# Side-chain changes in a minibinder against a halobacterial DUF2250 protein

The target was a DUF2250 domain-containing protein from Halobacteria.

Target sequence: MVGQLAPLPADPVAYRILYHLDTVEGNYPRSMAGHLDAERKQVETLCEEMETAGLLERVESGTVKQRRIKAKKADEVRQHHTYYRLSRESDHLLRFLDERDGKKNVLQHLPDGQTIAKRLARGGPDYPRMTAEELAMDFEYVRHLYRALRRVGLVATDEGSTIKASERKLKSKDETHRKHTYYVTTAVAEELLRELEE

Starting minibinder: MKDEYEIELDKLLEELKGVTFEEVKEEFKKLSEQGQASVETFHALALAIAEGKVSEEEAEELIRKYFPGWAFFIITMVYEVYFYIKKKEQ

Computed backbone of the complex, before any changes:
Amino acid sequence: MVGQLAPLPADPVAYRILYHLDTVEGNYPRSMAGHLDAERKQVETLCEEMETAGLLERVESGTVKQRRIKAKKADEVRQHHTYYRLSRESDHLLRFLDERDGKKNVLQHLPDGQTIAKRLARGGPDYPRMTAEELAMDFEYVRHLYRALRRVGLVATDEGSTIKASERKLKSKDETHRKHTYYVTTAVAEELLRELEE
Amino acid sequence: MKDEYEIELDKLLEELKGVTFEEVKEEFKKLSEQGQASVETFHALALAIAEGKVSEEEAEELIRKYFPGWAFFIITMVYEVYFYIKKKEQ
């Protein structure tokens, strides 16, 4: 079956690639993997599949001279890299996701997005490793999913430690030496969750 | 004033008005067998929903049947266009 799209789950890393390229005009997979803290092979594969699906397009480095295209890192100077940018379709898709209807679409159709949002709304602030343990999910998947939900405005980080100590979940033994980013639902997410329950 | 994307989208939607839901289903099957995506086919599906020729649930089932791994992104593209159409009808 030549040219068939791989059965790709709604991978939160794919979603994060779109938003990364929304902030820079072009980048190559190895650089994106570093910025997203994602596996290089995963990002390489996703970019190829996303190009086939029409979400990304290649940038010919000799024909695009824009200051927002990421420069190669020093340790990558001798490597040939394929640069990608958002297609017009993806640019408009991201603009839709900035709207309330688009955010509702994410809650309805992004796998596990509604589950995470409901958990935070009902159970209070949580962090990705605890969520992954309690839901028996892969930690890397949950970590990327939280960041994807943050980018669309459905969750937010607790940057100021406004969460009281009594409201924080206790760390497990294997996490006592780690820092964790706590997340909460946003007001718009809470509104949308109520609408979806009707 | 419409931008260039909206002008091109409006022209495509006018060209797609004659497309039936049965034709969309046939194209989904063909694309799945070829491992290809078609923005025009997804727009035709959005138009079919907006015209009441297919329910949202049935359209979503079609997408999941033929593009299970990409369903979220295709559903999102379909609803982007669907809501664009609905805004114009106001």

Every structure here was predicted, and every binding outcome was computed from those structures rather than measured.

## Phe72→Tyr, Met77→Val and Phe83→Arg

All three changes fell in binder helix 5. Phe72 had packed against target Tyr15, Val106, His109 and Leu110, Met77 against target Leu55, and Phe83 against target Phe96 and Asp101. The model suggested that together they severely hindered recognition of the target. No reliable pose emerged and no single change could be blamed, so the starting design remained the incumbent.

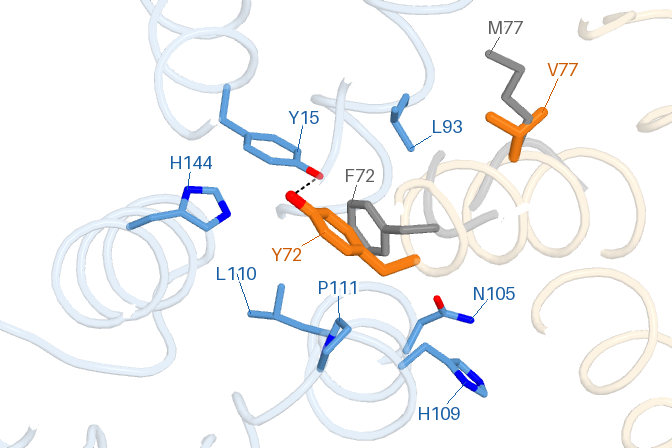
Phe72→Tyr and Met77→Val near target Tyr15, Leu93 and His109, with old side chains gray, new ones orange and target residues blue. Only one of the repeated predictions is pictured each time, with dashes for its possible hydrogen bonds; a bond that most other predictions lack is treated as absent in the text.

## Gln34→Ile

Gln34, in binder helix 2, had only grazed target Gln4. Model output for isoleucine showed badly impaired binding, with no convincing placement of the binder. So slight a contact did not explain so large a loss.

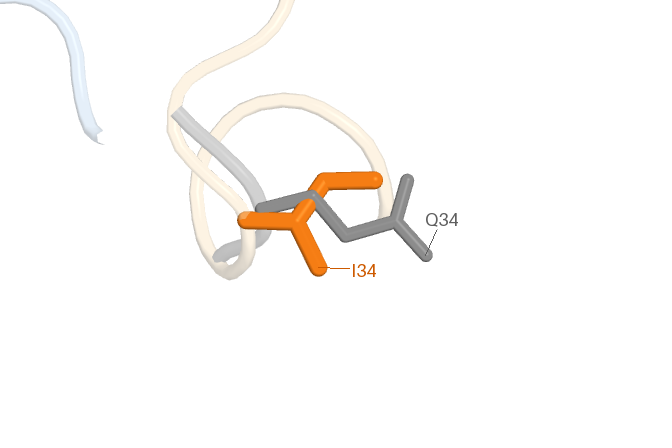
Gln34→Ile laid onto the earlier pose, with no target residue near enough to draw.

## Glu8→Asn, Thr76→Ile and Glu80→Phe

Glu8 in binder helix 1 had formed a salt bridge with target Arg88. In helix 5, Thr76 had touched target Leu93, Phe96 and Leu97 and hydrogen-bonded to Asn105, while binder Glu80 lay against target His92 and Phe96.

On a quick computational pass, the combination seemed to hurt binding greatly and gave no trustworthy pose. Asparagine lacks the charge for a salt bridge and isoleucine the hydroxyl for a hydrogen bond, so either loss may have contributed, as may the bulk of phenylalanine.

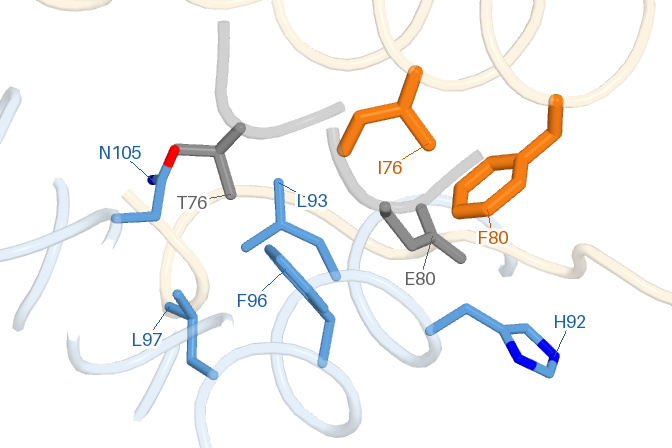
Thr76→Ile and Glu80→Phe laid onto the earlier pose, near target His92, Phe96 and Asn105.

## Gln36→Phe, Val39→Ala and Phe67→Met

In the binder's loops, Gln36 had brushed target Leu5 and Phe67 had rested on it. Val39 in helix 3 had touched target Glu89. Upon these changes, the complex was predicted to form less readily.

Phe36 reached target Val2 and the other two positions kept their partners, but binder Phe73 lost target Ala14. The changes may have disturbed packing beyond their own sites.

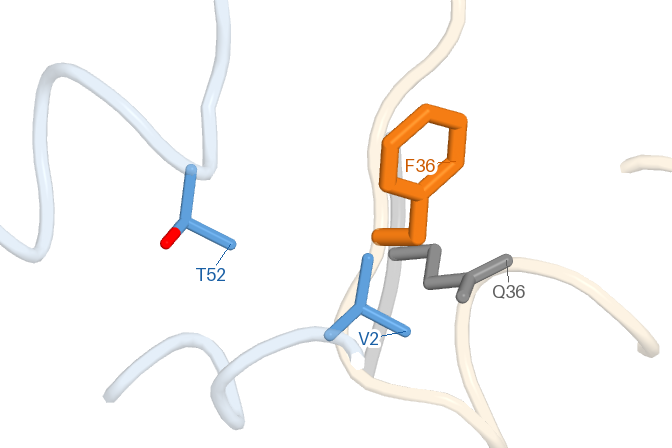
Gln36→Phe with target Val2 and Thr52.

## Glu60→His

Glu60, in binder helix 4, had packed against target His109. The model suggested that histidine here strongly hindered recognition, and it found no dependable pose. A carboxylate may suit the target's histidine better than another imidazole does, though the contacts alone could not establish that.

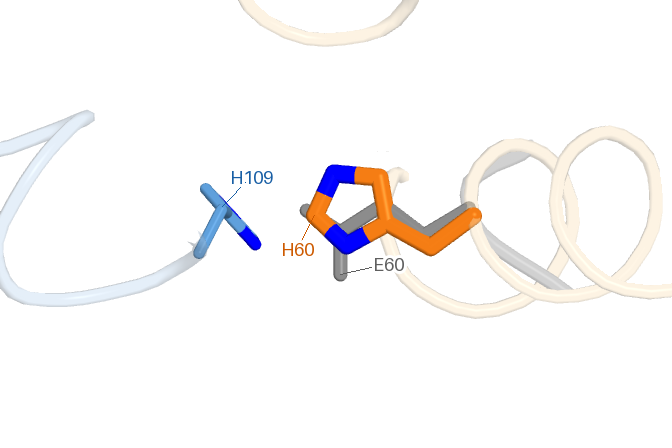
Glu60→His laid onto the earlier pose beside target His109.

## Thr76→Ser

Binder Thr76 had sat against target Leu93, Phe96 and Leu97 while hydrogen-bonding to Asn105. Model output for serine showed greatly improved binding, and this variant became the incumbent.

Ser76 kept the hydrogen bond but gave up the packing, and binder Met77 gained contact with target Leu93. Serine is threonine without a methyl group, so that methyl may have kept the helix from settling comfortably. The earlier loss with the bulkier Ile76 fitted this reading, although other changes had accompanied it.

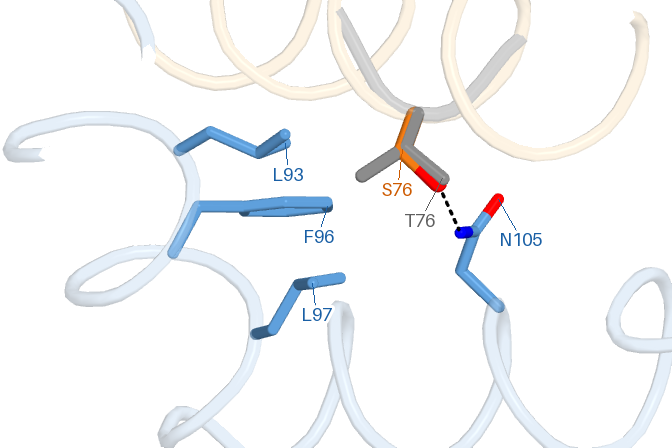
Thr76→Ser among target Leu93, Phe96, Leu97 and Asn105.

## Phe72→Ser

The ring of binder Phe72 had nestled among target Tyr15, Val106, His109 and Leu110. At first look, the prediction was that serine hurt binding badly. The binder could not be placed with confidence, probably because a small polar side chain left this largely hydrophobic patch unfilled.

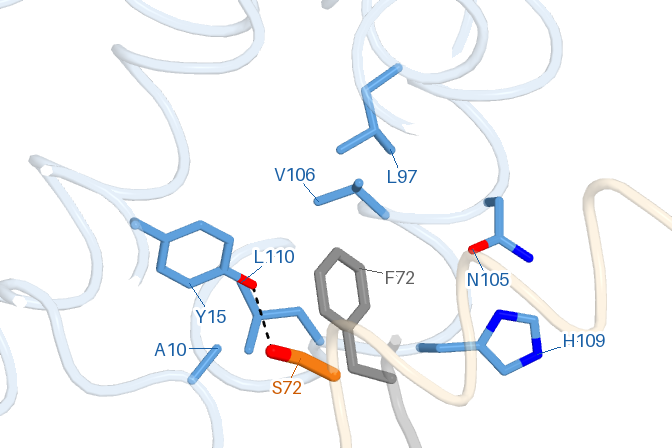
Phe72→Ser with target Tyr15, Val106, His109 and Leu110.

## Phe67→Val

Binder loop residue Phe67 had leaned on target Leu5. With valine there, the modelled complex formed far less readily.

Val67 made no lasting target contact. Binder Glu60 and Arg64 lost target His109, and binder Tyr79 lost target Phe96. Gains elsewhere, including a backbone hydrogen bond from binder Ala37 to target Thr52, did not compensate. Valine was probably too short to reach the leucine, which both phenylalanine and methionine had touched.

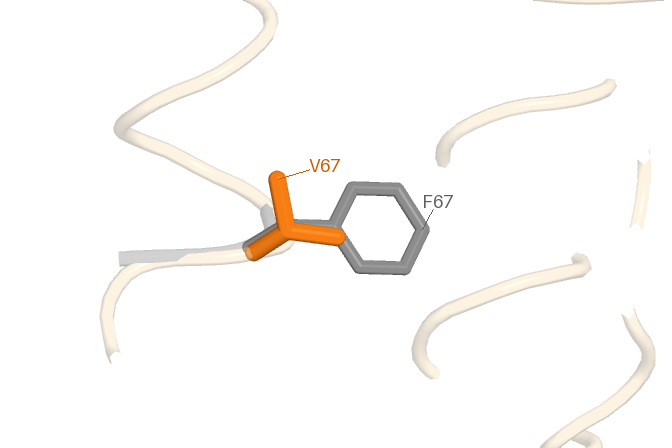
Phe67→Val with the old binder laid onto the new pose and no target residue near enough to draw.

## Phe72→Tyr

This change added only a hydroxyl to binder Phe72, which had contacted target Tyr15, Val106, His109 and Leu110. The model suggested that it sharply hindered recognition.

Tyr72 retained only target Tyr15 and Leu110, and binder Arg64 lost its hydrogen bond to target His109. Taken with the serine result, this implied a site that prefers a nonpolar ring and has little tolerance for a polar tip.

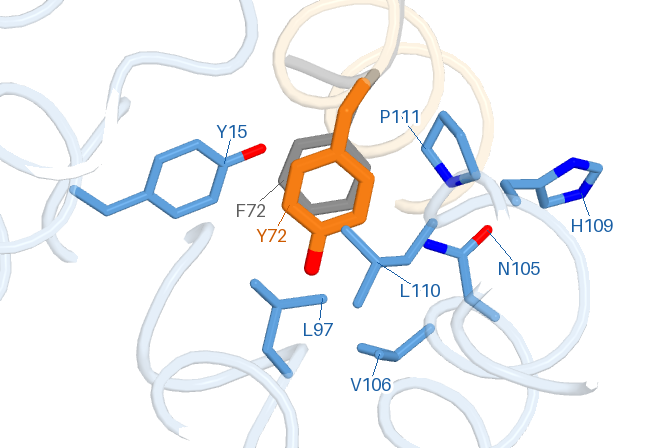
Phe72→Tyr with target Tyr15, Val106, His109 and Leu110.

## Tyr5→Phe, Ala37→Phe and Glu80→Met

Tyr5 in binder helix 1 had touched target Arg88 and His92, loop residue Ala37 had touched target Ala53, and Glu80 had met target His92 and Phe96. Model output for the trio showed improved binding, and all three joined Ser76 in the incumbent.

Phe5 kept target His92, Phe37 added target Leu5, and Met80 added target Leu93. The larger loop residue plausibly covered more nonpolar surface, and methionine may have suited its greasy surroundings better than a charge did. Neither effect was isolated.

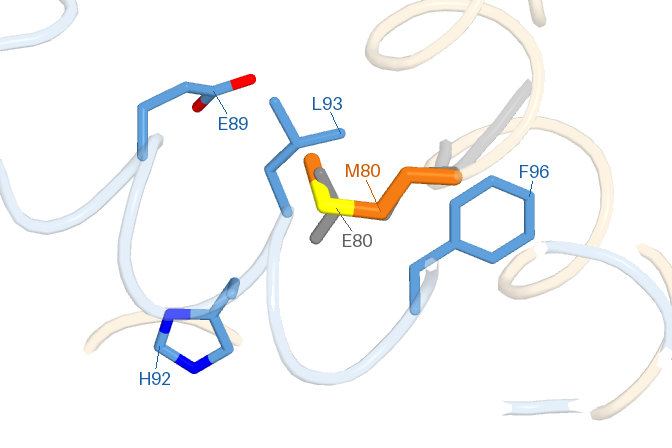
Glu80→Met with target Glu89, His92, Leu93 and Phe96.

## Phe37→Met, Ile75→Leu and Tyr79→Val

Binder Phe37 had covered target Leu5 and Ala53. In helix 5, Ile75 had touched target His109 and Tyr79 target Phe96. On a quick pass through the model, these changes seemed to hurt binding severely.

Met37 kept only target Ala53, Leu75 merely skimmed target Asn105 and His109, and Val79 met target Phe96 and Asn105. Binder Glu60 and Arg64 also let go of His109, so a looser grip on that histidine was a likely contributor.

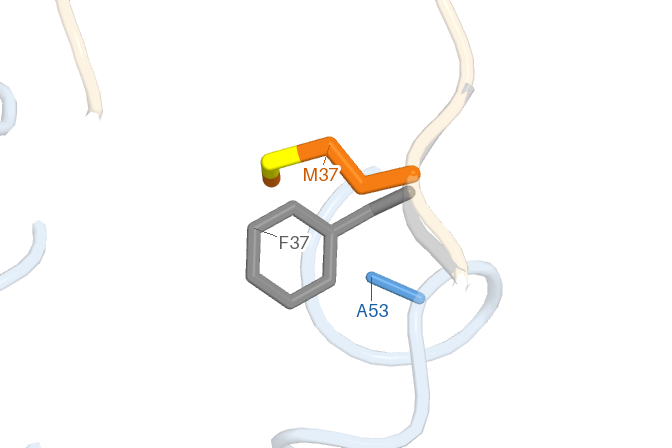
Phe37→Met near target Ala53, with the old binder laid onto the new pose.

## Phe5→Tyr, Ser32→His and Met77→Gln

Binder Phe5 had rested on target His92, and Met77 on target Glu89 and Leu93. Ser32 in helix 2 had no consistent partner. Upon these changes, the complex was predicted to form more readily, and the variant became the incumbent.

Tyr5 and Gln77 kept those contacts and both hydrogen-bonded to target Glu89, while His32 made no stable contact. Glutamine has roughly methionine's reach but ends in an amide, so it may have better satisfied the target's carboxylate. Credit still belonged to the set.

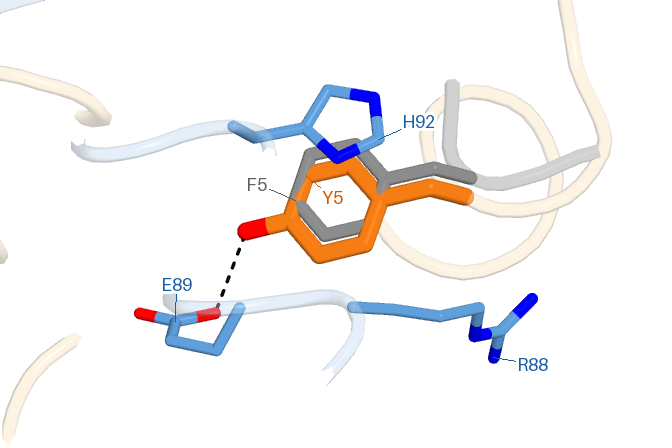
Phe5→Tyr with target Arg88, Glu89 and His92.

## Tyr5→His

The restored binder Tyr5 had packed against target Glu89 and His92, donating a hydrogen bond to the former. The model suggested that histidine greatly hindered recognition.

His5 packed against and hydrogen-bonded to target His92 but missed Glu89, and binder Gln77 lost its own bond to that glutamate. The smaller, more polar ring apparently supported this region less well.

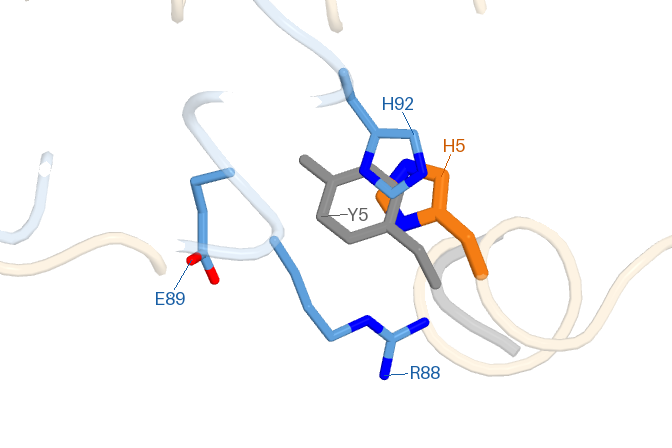
Tyr5→His with target Arg88, Glu89 and His92.

## Tyr5→Ala

Alanine replaced the binder ring that had spanned target Glu89 and His92. Model output showed heavily impaired binding.

Ala5 scarcely reached target Arg88 and His92, and the pose shifted. Binder His43 lost its hydrogen bond to target Glu89, Phe37 lost target Thr52, and Phe73 lost target Asp11. Such scattered losses suggested that the ring helped orient the whole binder.

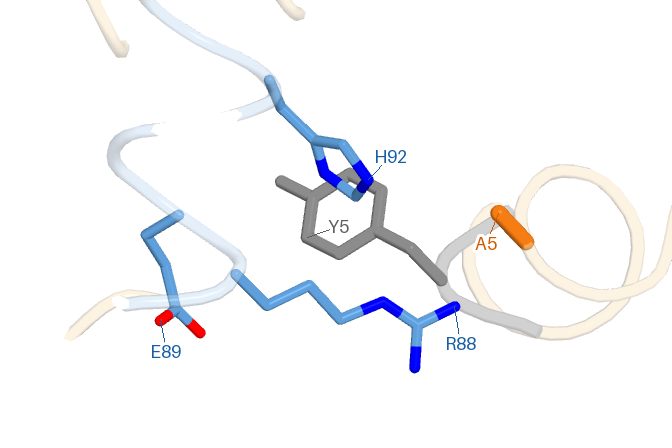
Tyr5→Ala with target Arg88, Glu89 and His92.

## Tyr5→Phe

This change removed just the hydroxyl through which binder Tyr5 had bonded to target Glu89. A quick read of the prediction made it seem about binding-neutral, and the incumbent kept tyrosine.

Phe5 packed against target Arg88 and His92, and binder Glu4 gained a salt bridge to that arginine. Set beside histidine and alanine, this suggested that the six-membered ring mattered more than the hydroxyl, though the new salt bridge may have offset a loss.

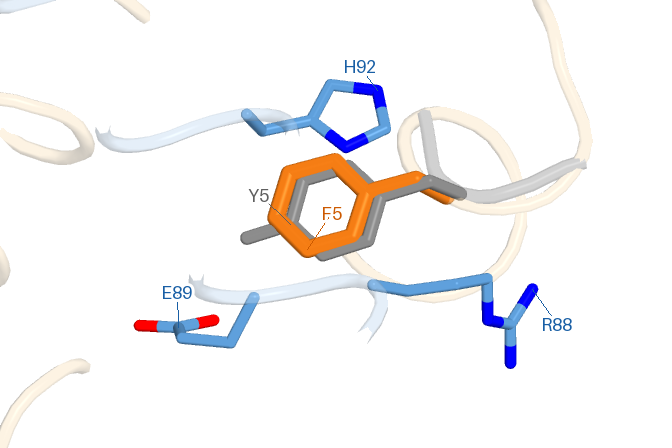
Tyr5→Phe with target Arg88, Glu89 and His92.

## Asp3→Tyr, Trp70→Tyr and Lys87→Asn

In the binder's loops, Asp3 had grazed target His92, and Trp70 had lain against target Glu49, Met50 and Leu55. Lys87 in helix 5 had formed a salt bridge with target Glu99. After these changes, the computed complex formed less readily.

Tyr3 and Asn87 found no regular partners, while Tyr70 touched target Leu5, Leu8, Pro9 and Ala53 instead. Losing the indole's packing or the salt bridge could have been responsible, and binder Gln77 also lost its bond to target Glu89.

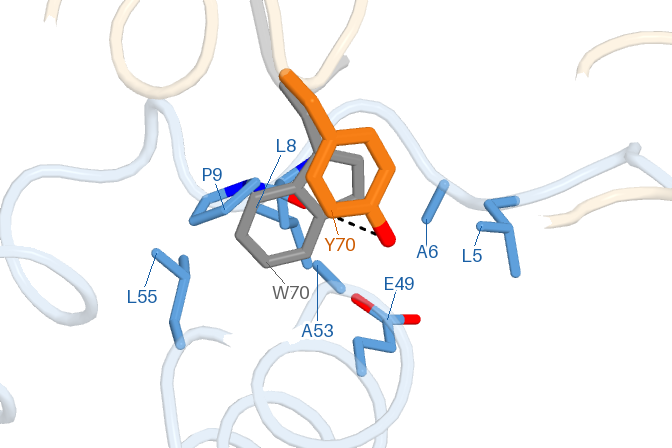
Trp70→Tyr with target Leu5, Leu8, Pro9, Glu49, Ala53 and Leu55.

## Glu8→Asp, Phe37→Val and Phe83→Arg

Binder Glu8 had paired with target Arg88, Phe37 had covered target Thr52 and Ala53, and Phe83 had met target Phe96 and Asp101. The model suggested that the combination hindered recognition.

Asp8 kept its salt bridge, and Arg83 formed new ones with target Glu99 and Asp101 while still touching Phe96. However, Val37 held only target Ala53, and binder Gln77 lost its bond to target Glu89. Charge pairs pay a price for shedding water, and these may not have repaid the lost contacts.

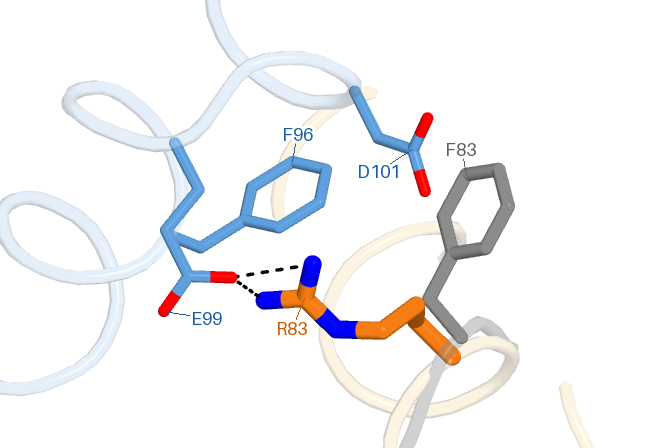
Phe83→Arg with target Phe96, Glu99 and Asp101.

## The final design and what the target wants

The best design overall carried Ser32→His, Ala37→Phe, Thr76→Ser, Met77→Gln and Glu80→Met. It was predicted to bind far better than the start, with a confidently modelled interface.

Final sequence: MKDEYEIELDKLLEELKGVTFEEVKEEFKKLHEQGQFSVETFHALALAIAEGKVSEEEAEELIRKYFPGWAFFIISQVYMVYFYIKKKEQ

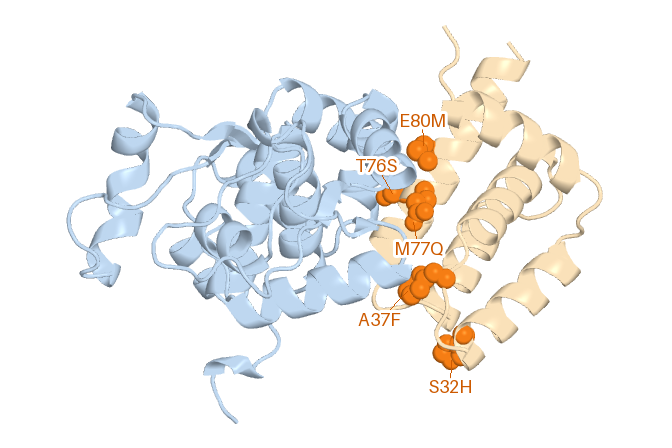
The final complex, with the target pale blue, the binder pale orange and side chains that differ from the start as orange spheres.

The predictions favored an interface built on binder helix 5, with Phe72 against target Val106, His109 and Leu110, and Phe73 against target Ala14, Tyr15 and Leu18. They preferred a small hydroxyl side chain at binder position 76, bonded to target Asn105. Gln77 beside target Glu89, Met80 beside target Leu93 and Phe96, and loop Phe37 over target Ala53 were favored too, though only within combinations.

Around that helix, the predictions favored tyrosine or phenylalanine at binder position 5, phenylalanine at 67, and Glu60 beside target His109, with weaker evidence for keeping binder Trp70 and Lys87. They argued against polar replacements at 72, smaller residues at 5 or 67, histidine at 60 and, for reasons the contacts left open, isoleucine at 34.